Designing a minibinder against Holospora SecB

The site on the protein-export protein SecB from Holospora posed a mixed chemical problem. Acid-rich strands and loops lay beside helices bearing both hydrophobic and charged side chains, so a binder had to cover nonpolar surface without stranding polar groups. All structures and effects on binding described here were computed by a structure prediction model, not measured in the laboratory.

Target sequence: MQQNFQDPLFSGKTSSSFDGEEAVESGDSVDLDLVFQHIVDCSVECPSPFVLSEQDGKEPETQVSVDVAAEGEGEHFQVVIGIRVEMVKDQKPACIIELKYAGYFLIKNASKDMYPFLLYVNCPNILWPSVRNWIRVVTLECGLPGLQLGSIDFTDILRKKIKDSQQSEA

Starting binder, 71 residues: QKYKPFGQLTPIKTKVGSYNVYGNIDLNTGEYEAKMILDKDTGEEIDPKDPKAKPIVEYAEKRAKEWLANQ

Computed backbone of the complex, before any changes:
């Protein structure tokens, strides 16, 4: 299993070479560029959209889950937002939408300790408007009012990744 | 002149004592936001919104704005 990037960086095995300089080297030398973006995979199942509009006194629920995956080598990285939207009423699923949306990024002049922040916060923030709009358009095509997702604090997702990697240590 | 009115955020790291402050600065407006503070040696996180983080965030903001002014 080739997960070098995850294990050394999140297990606390960081290099001390960059830390020894103490010079105020800002991120002003970091170049982050989105080279290409595309849908990796998607699915839309909306068999009963009218269930959500029925006037039966029951409240519909929308459940949204978001995750981020990142892989890369050298200066080239793939960042993928995974999102699942499930609209349910009275325990009956009315609509299930899934999307994996990738961006390919060129990252230059970043110190090693910046990669988690760049890959799990900055890069997903760049992709999020595209994902949000895709969900809105697809829900409209499903005969629904159009779901407008709010902003996501990807820092929370990064915190979960850090905690999960720490809990898996032996 | 670029057409990036909403996406001109530049990641910036500022060292404050034993902490690294990871944040973003808007190249157009100069607005700064600290997103994560990690102790360089222990990995301990301080919430940037915690009142205890205020002097750390203020220093990081000052340095980020100084960096921007020199660009």
């Amino acid at each position: 299993m080739q997960q070098n990037f995850q294990d050394p960086l999140f297990s606390g095995k960081t290099s001390s070479s960059f830390d020894g300089e103490e010079a105020v080297e800002s991120g002003d030398s970091v170049d982050l560029d989105l080279v290409f973006q595309h849908i990796v995979d998607c699915s839309v199942e909306c068999p009963s959209p009218f269930v959500l509009s029925e006037q039966d006194g029951k409240e519909p629920e929308t459940q949204v889950s978001v995750d981020v995956a990142a892989e890369g080598e050298g200066e080239h990285f793939q960042v993928v937002i995974g999102i699942r939207v499930e609209m349910v009423k009275d325990q009956k699923p009315a609509c299930i939408i899934e999307l994996k949306y990738a961006g390919y990024f060129l990252i230059k002049n970043a110190s090693k300790d910046m990669y988690p922040f760049l890959l799990y916060v900055n890069c997903p923030n760049i992709l999020w408007p595209s994902v949000r709009n895709w969900i809105r358009v697809v829900t409209l095509e499903c005969g629904l009012p159009g779901l407008q997702l709010g902003s996501i604090d990807f820092t929370d997702i990064l915190r979960k990744k850090i905690k999960d990697s720490q809990q898996s240590e032996a | 002149q670029k057409y990036k009115p909403f996406g001109q955020l530049t990641p910036i790291k500022t060292k404050v004592g034993s902490y690294n402050v990871y944040g973003n600065i808007d190249l157009n407006t100069g607005e700064y936001e600290a997103k994560m503070i990690l102790d360089k040696d222990t990995g301990e996180e301080i919430d940037p919104k915690d009142p205890k983080a205020k002097p750390i965030v203020e220093y990081a903001e000052k340095r980020a704005k100084e960096w921007l002014a020199n660009q």

The starting binder had no reliable predicted pose and served as the first lead. All substitutions were in the binder, and each variant was built on and compared with the current lead.

1. N20K+E45K+W67I was expected to hurt binding. It put lysines on the second and fourth strands and removed a large aromatic ring from the helix. Neither the variant nor its parent docked convincingly, so contacts could not explain the difference. The starting design remained the current lead.

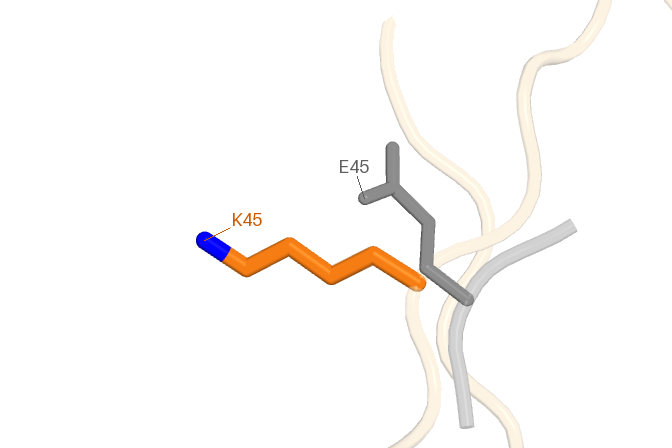
E45K, with the old binder laid onto the new pose and no target residue close enough to draw; close-ups show old side chains in gray, new ones in orange and target residues in blue. These views use one predicted model apiece and draw its polar contacts as dashes; the description keeps to bonds found in a majority of the models.

2. Y22F+M36Y was expected to leave affinity about the same. Removing a hydroxyl on the second strand and adding an aromatic ring on the third still left the binder without a dependable pose. Neither substitution was kept.

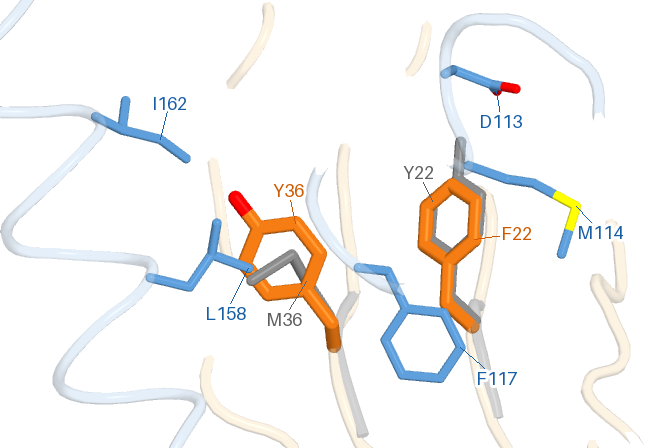
Y22F+M36Y near target D113, M114, F117, L158 and I162, with the old binder laid onto the new pose.

3. N24Y+E45A was expected to enhance affinity greatly and became the current lead. A confident pose emerged. On the second strand, Y24 packed against target F117 and N122 and hydrogen-bonded to N122, while A45 on the fourth strand lay against target R159 and I162. Tyrosine plausibly suited its partners by offering both a ring and a hydroxyl, and alanine may have allowed a close approach to the target helix. Their shares of the gain were not separated.

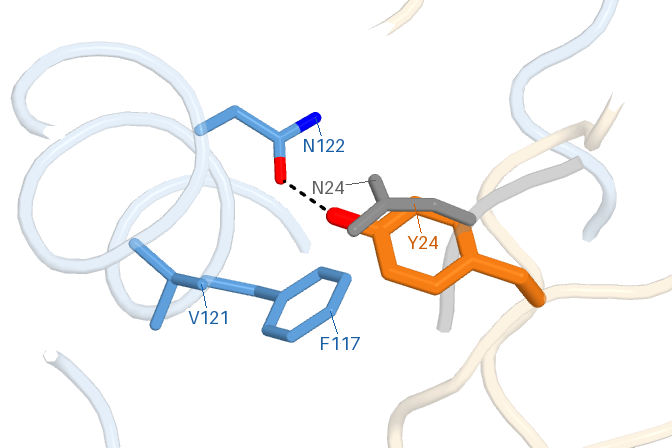
N24Y with target F117, V121 and N122.

4. K35L+K40I was expected to hurt badly and was discarded. In the lead, third-strand K35 had rested on target F117 and formed a backbone hydrogen bond with target T155, whereas K40, in a loop, only grazed target T14 and D113. The variant could no longer be placed with confidence. Lysine's long hydrocarbon stem may have fitted F117 better than branched leucine, or the two positive charges may have mattered near an acidic target.

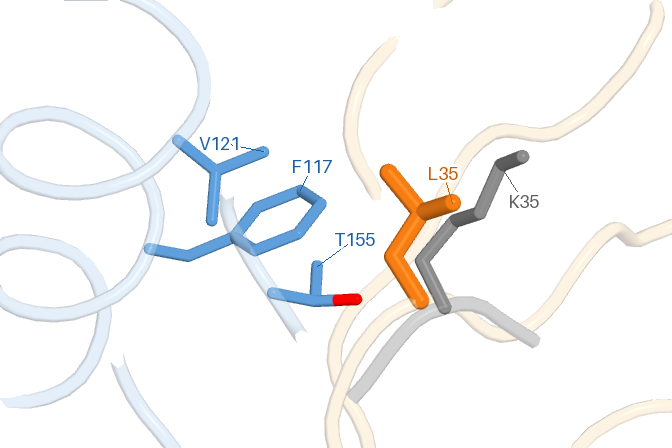
K35L with target F117, V121 and T155, the variant laid onto the earlier design's pose.

5. With Q8D+T14V, affinity was expected to rise substantially, and both substitutions were carried forward. On the first strand, T14 had only brushed target A23 and V24, but V14 packed against V24. Swapping a hydroxyl for a methyl preserved the branched shape that strands favor and probably matched this nonpolar neighbor better. Loop position 8 had no steady contact before or after, though an indirect contribution could not be excluded. Binder Y22 lost its contact with target M114.

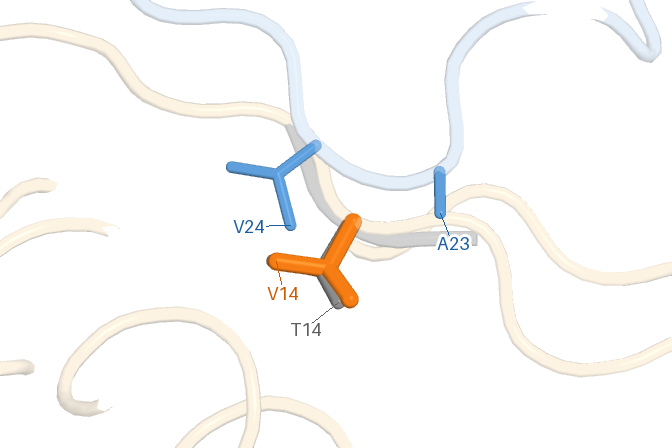
T14V with target A23 and V24.

6. K13L+M36V was expected to reduce affinity and was not retained. First-strand L13 kept the backbone hydrogen bond to target E25 and reached target M114, but gave up lysine's salt bridges to target E25 and D113. Binder K15 picked up the E25 bridge. On the third strand, V36 touched target F117, T155 and L158 but lost methionine's contact with P116. Binder L38 also left P116, and binder D47 lost its salt bridge to target R159. A looser fit against the helices may have contributed.

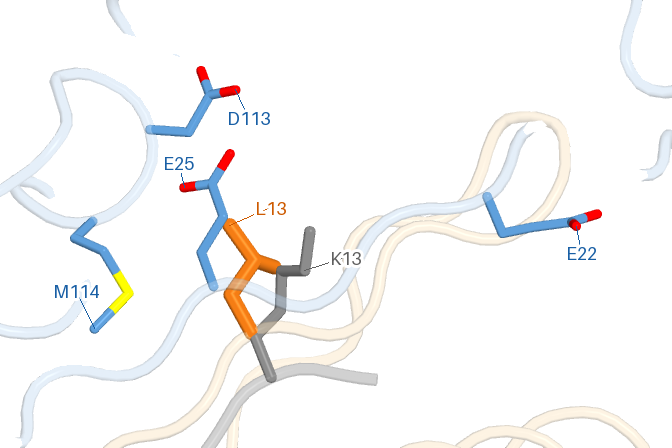
K13L with target E22, E25, D113 and M114.

7. A large loss of affinity was expected for F6Y+V14N+K15E, so the lead stood. F6, in a loop, had packed on target N125. On the first strand, V14 had covered target V24, and K15 had packed on target A23 and paired with its backbone. No trustworthy pose remained. Asparagine was probably a poor partner for valine, and glutamate may have been repelled by the acidic surroundings, but none of the substitutions was tested alone.

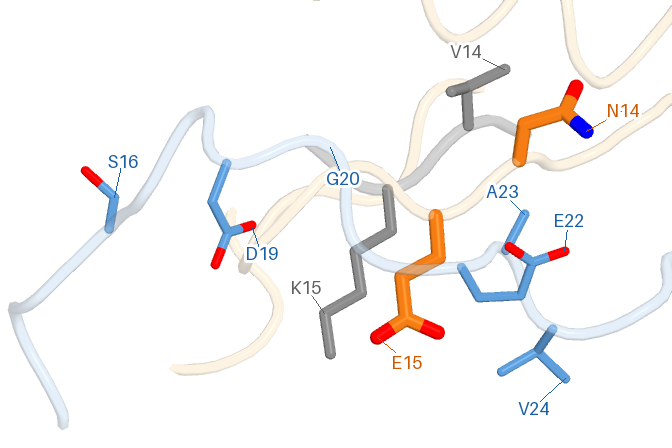
K15E and V14N with target S16, D19, G20, E22, A23 and V24.

8. K15R+D47L was expected to reduce affinity sharply and was dropped. R15 preserved the contacts with target A23 and added packing on target E21. In a loop, L47 touched target T155, D156 and R159 but could not reproduce aspartate's salt bridge to R159. Losing that charge pair was a plausible cause, and neither the wider packing nor a new salt bridge from binder K2 to target D31 rescued the variant.

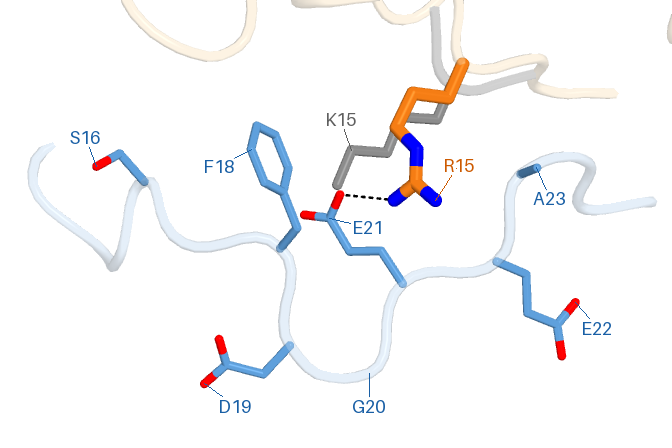
K15R with target F18, D19, G20, E21, E22 and A23.

9. K13I+Y22L+W67Y was expected to hurt, leaving the current lead unchanged. I13 touched target M114 and lost the salt bridges to target E25 and D113, although binder K15 again paired with E25. L22 stayed on target F117 but lacked tyrosine's hydrogen bond to the D113 backbone. Y67, on the helix, met target V24 and S26 as tryptophan had. The pose shifted, and binder V14, M36 and L38 lost packing, suggesting that the tyrosine at 22 had helped to position the binder.

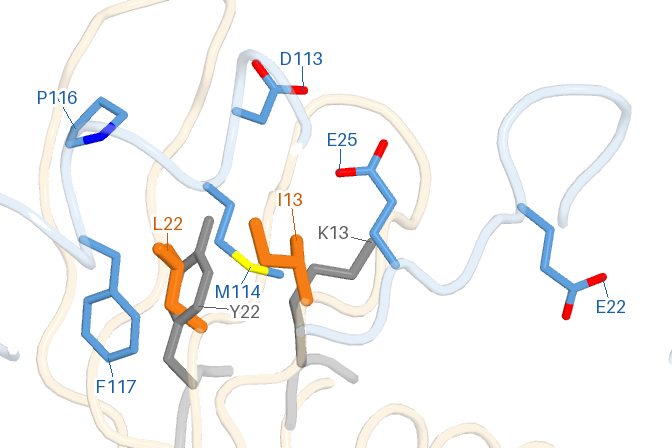
K13I and Y22L with target E22, E25, D113, M114, P116 and F117.

10. K2S+K13N+Y59A was expected to help and became the current lead. N13 kept the backbone pairing with target E25 and made a further hydrogen bond to it, while binder K15 took over the salt bridges to target E25 and D113. A short polar residue at 13 may have satisfied E25 while leaving room for the neighboring lysine. Loop position 2 stayed at the fringe, near target D31, and helix position 59 had no steady contact in either form. The gain could not be assigned to any one substitution.

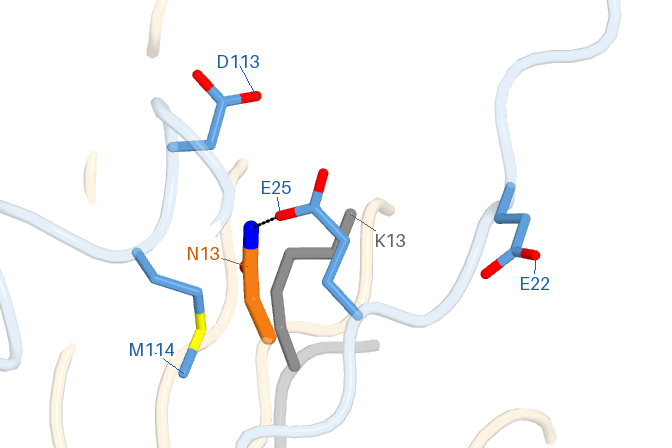
K13N with target E22, E25, D113 and M114.

11. N13V+V14I was expected to hurt considerably and was set aside. V13 retained the backbone pairing but traded the additional hydrogen bond to target E25 for packing on target M114. I14 still met target V24, while binder K15 lost packing on E25 and binder L38 left target P116. Like leucine and isoleucine before it, valine at 13 offered no polar side chain to the nearby acids, which may have counted against all of them.

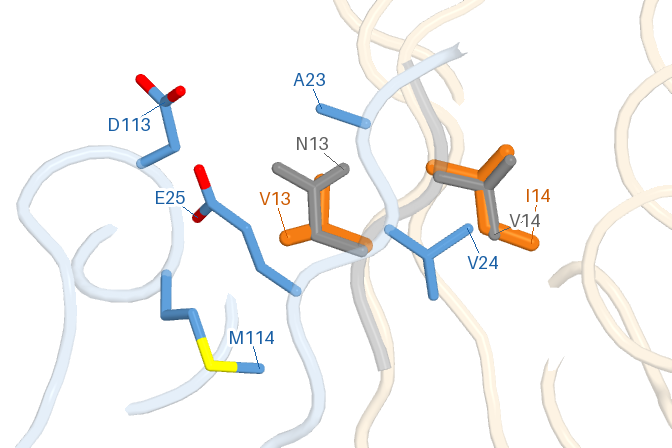
N13V and V14I with target A23, V24, E25, D113 and M114.

12. For D41L+D47W, affinity was expected to fall steeply, and the lead was kept. Loop position 41 went from no steady contact to a glancing one with target T14. W47 packed on target R159 and removed the like-charge pairing with target D156, but also removed the salt bridge to R159. Together with D47L, this suggested that the bridge was worth more than the nearby repulsion cost.

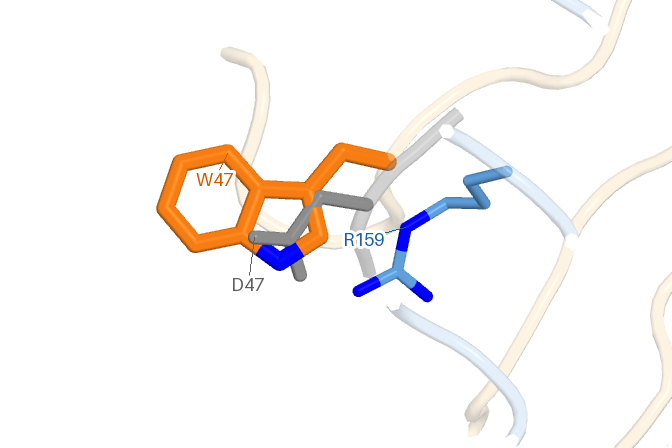
D47W with target R159.

13. Y22M+P51Q was expected to reduce affinity markedly and was not adopted. M22 packed on target M114 and F117 but lost both the packing and the hydrogen bond at target D113. The pose shifted, bringing binder P11 against target L118. Helix position 51 had no steady contact either way. As with Y22L, nonpolar contact apparently could not replace the tyrosine's anchor, although losing the proline might also have altered the fold.

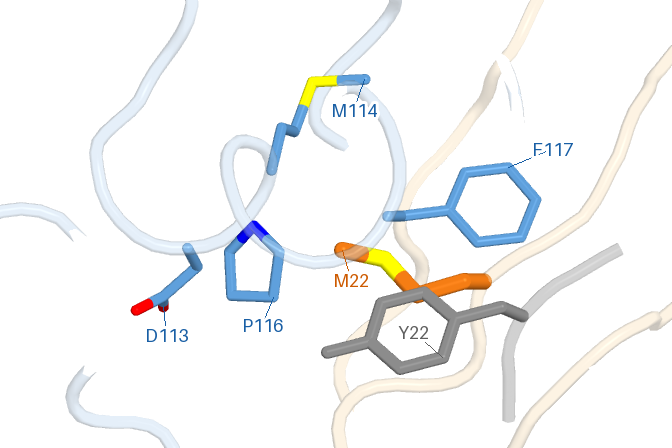
Y22M with target D113, M114, P116 and F117.

14. T10H+W67Y was expected to do considerable harm to binding, and the lead was unchanged. First-strand T10 had sat against target G27 and D28, which H10 only skimmed. Binder L27 lost D28 too, though binder P11 gained packing on G27. Y67 kept the contacts with target V24 and S26. Histidine may have fitted this loop less snugly, but tyrosine at 67 had now appeared in two weaker predictions and could have shared the blame.

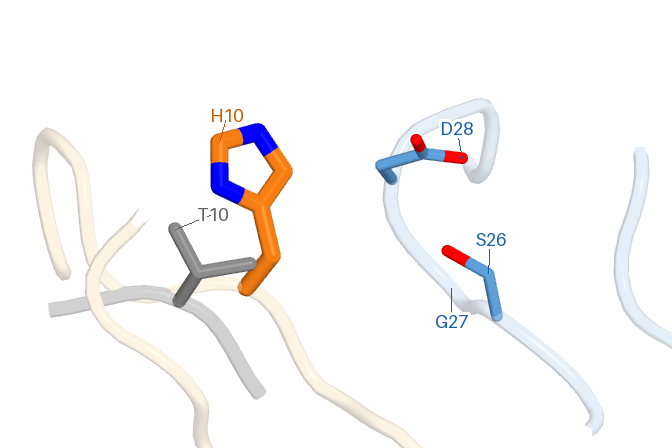
T10H with target S26, G27 and D28.

15. P11E+Y24Q was expected to weaken binding greatly and was discarded. First-strand E11 preserved proline's backbone hydrogen bond to target G27 and its packing on target F117, and added a hydrogen bond to target N122. Q24, however, made no steady contact, forfeiting tyrosine's hold on F117 and N122. Binder T10 gained a hydrogen bond to target D28, but binder T10, K15 and L27 each lost packing. The new polar contacts apparently could not replace the lost ring and packing.

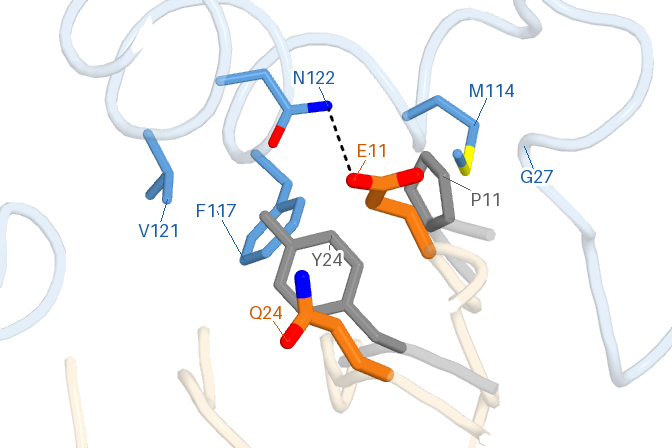
P11E and Y24Q with target G27, M114, F117, V121 and N122.

16. Y24Q+P55G was expected to hurt severely, so it was not carried forward. Q24 again lost target F117 and N122, while helix position 55 had no steady contact as either proline or glycine. The repeated loss pointed to the tyrosine at 24, although glycine could also have loosened the helix.

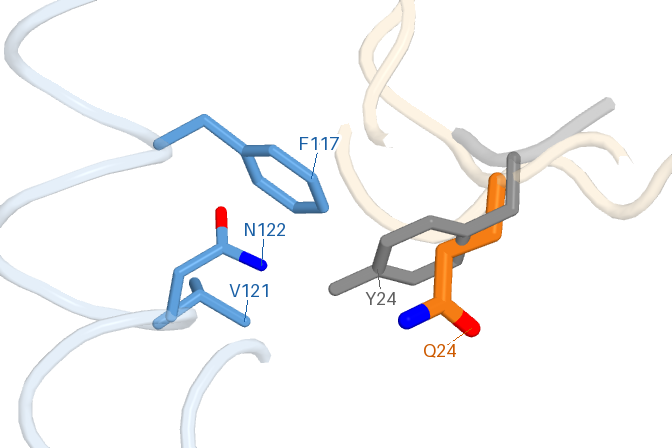
Y24Q with target F117, V121 and N122.

17. S2D+P55I was expected to make little difference to affinity, and the current lead was retained. D2 lost serine's faint contact with target D31, and I55, like proline, had no steady target partner. Both positions seemed to tolerate these substitutions because they contributed little to the interface.

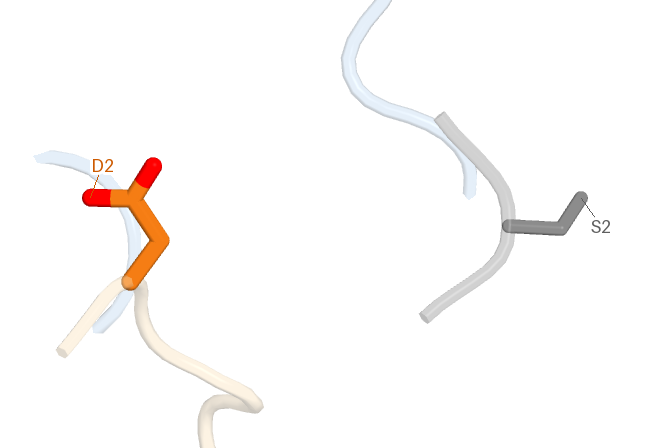
S2D, with the old binder laid onto the new pose and no target residue close enough to draw.

The best design overall was variant 10, which carried K2S+Q8D+K13N+T14V+N24Y+E45A+Y59A relative to the start. It had a confidently predicted interface and was expected to bind far better than the starting binder.

Final sequence: QSYKPFGDLTPINVKVGSYNVYGYIDLNTGEYEAKMILDKDTGEAIDPKDPKAKPIVEAAEKRAKEWLANQ

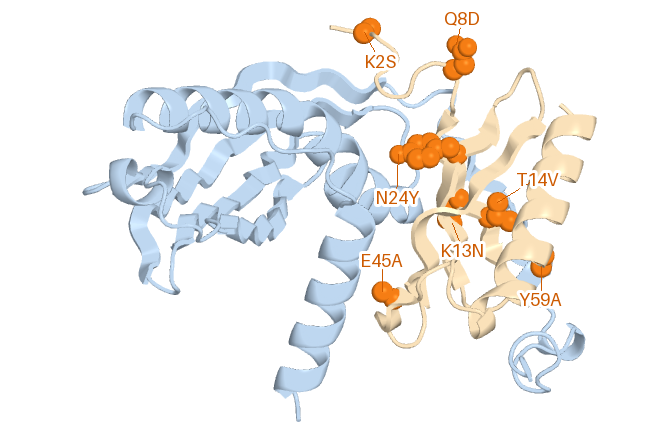
The final complex, with the target in pale blue, the binder in pale orange and the side chains that differ from the start as orange spheres.

The predictions favored a binder whose first strand paired with the target backbone, through binder P11, N13 and K15 to target G27, E25 and A23. Along that strand they favored compact threonine at 10, a short polar side chain at 13, valine at 14 against target V24, and lysine at 15 to bridge target E25 and D113. Binder W67 covered target V24 and S26.

On the helices, the models favored surrounding target F117 with binder P11, Y22, Y24, K35 and M36. Positions 22 and 24 were best served by tyrosines, which combined ring packing with hydrogen bonds to the target's D113 backbone and N122. A long, flexible methionine at 36 also reached target V121, T155 and L158, while binder L38 covered target P116. At target R159, the favored arrangement was a small alanine at 45 and a salt-bridging aspartate at 47.

The predictions argued against hydrophobic residues at 13 or 47, nonaromatic replacements for either tyrosine, and the combinations tried that removed K15, K35 or W67. Because substitutions always came in groups, the preferences seen repeatedly, at 13, 22, 24 and 47, were among the better supported. Extra nonpolar contact was generally not favored when it cost a well-placed hydrogen bond or salt bridge.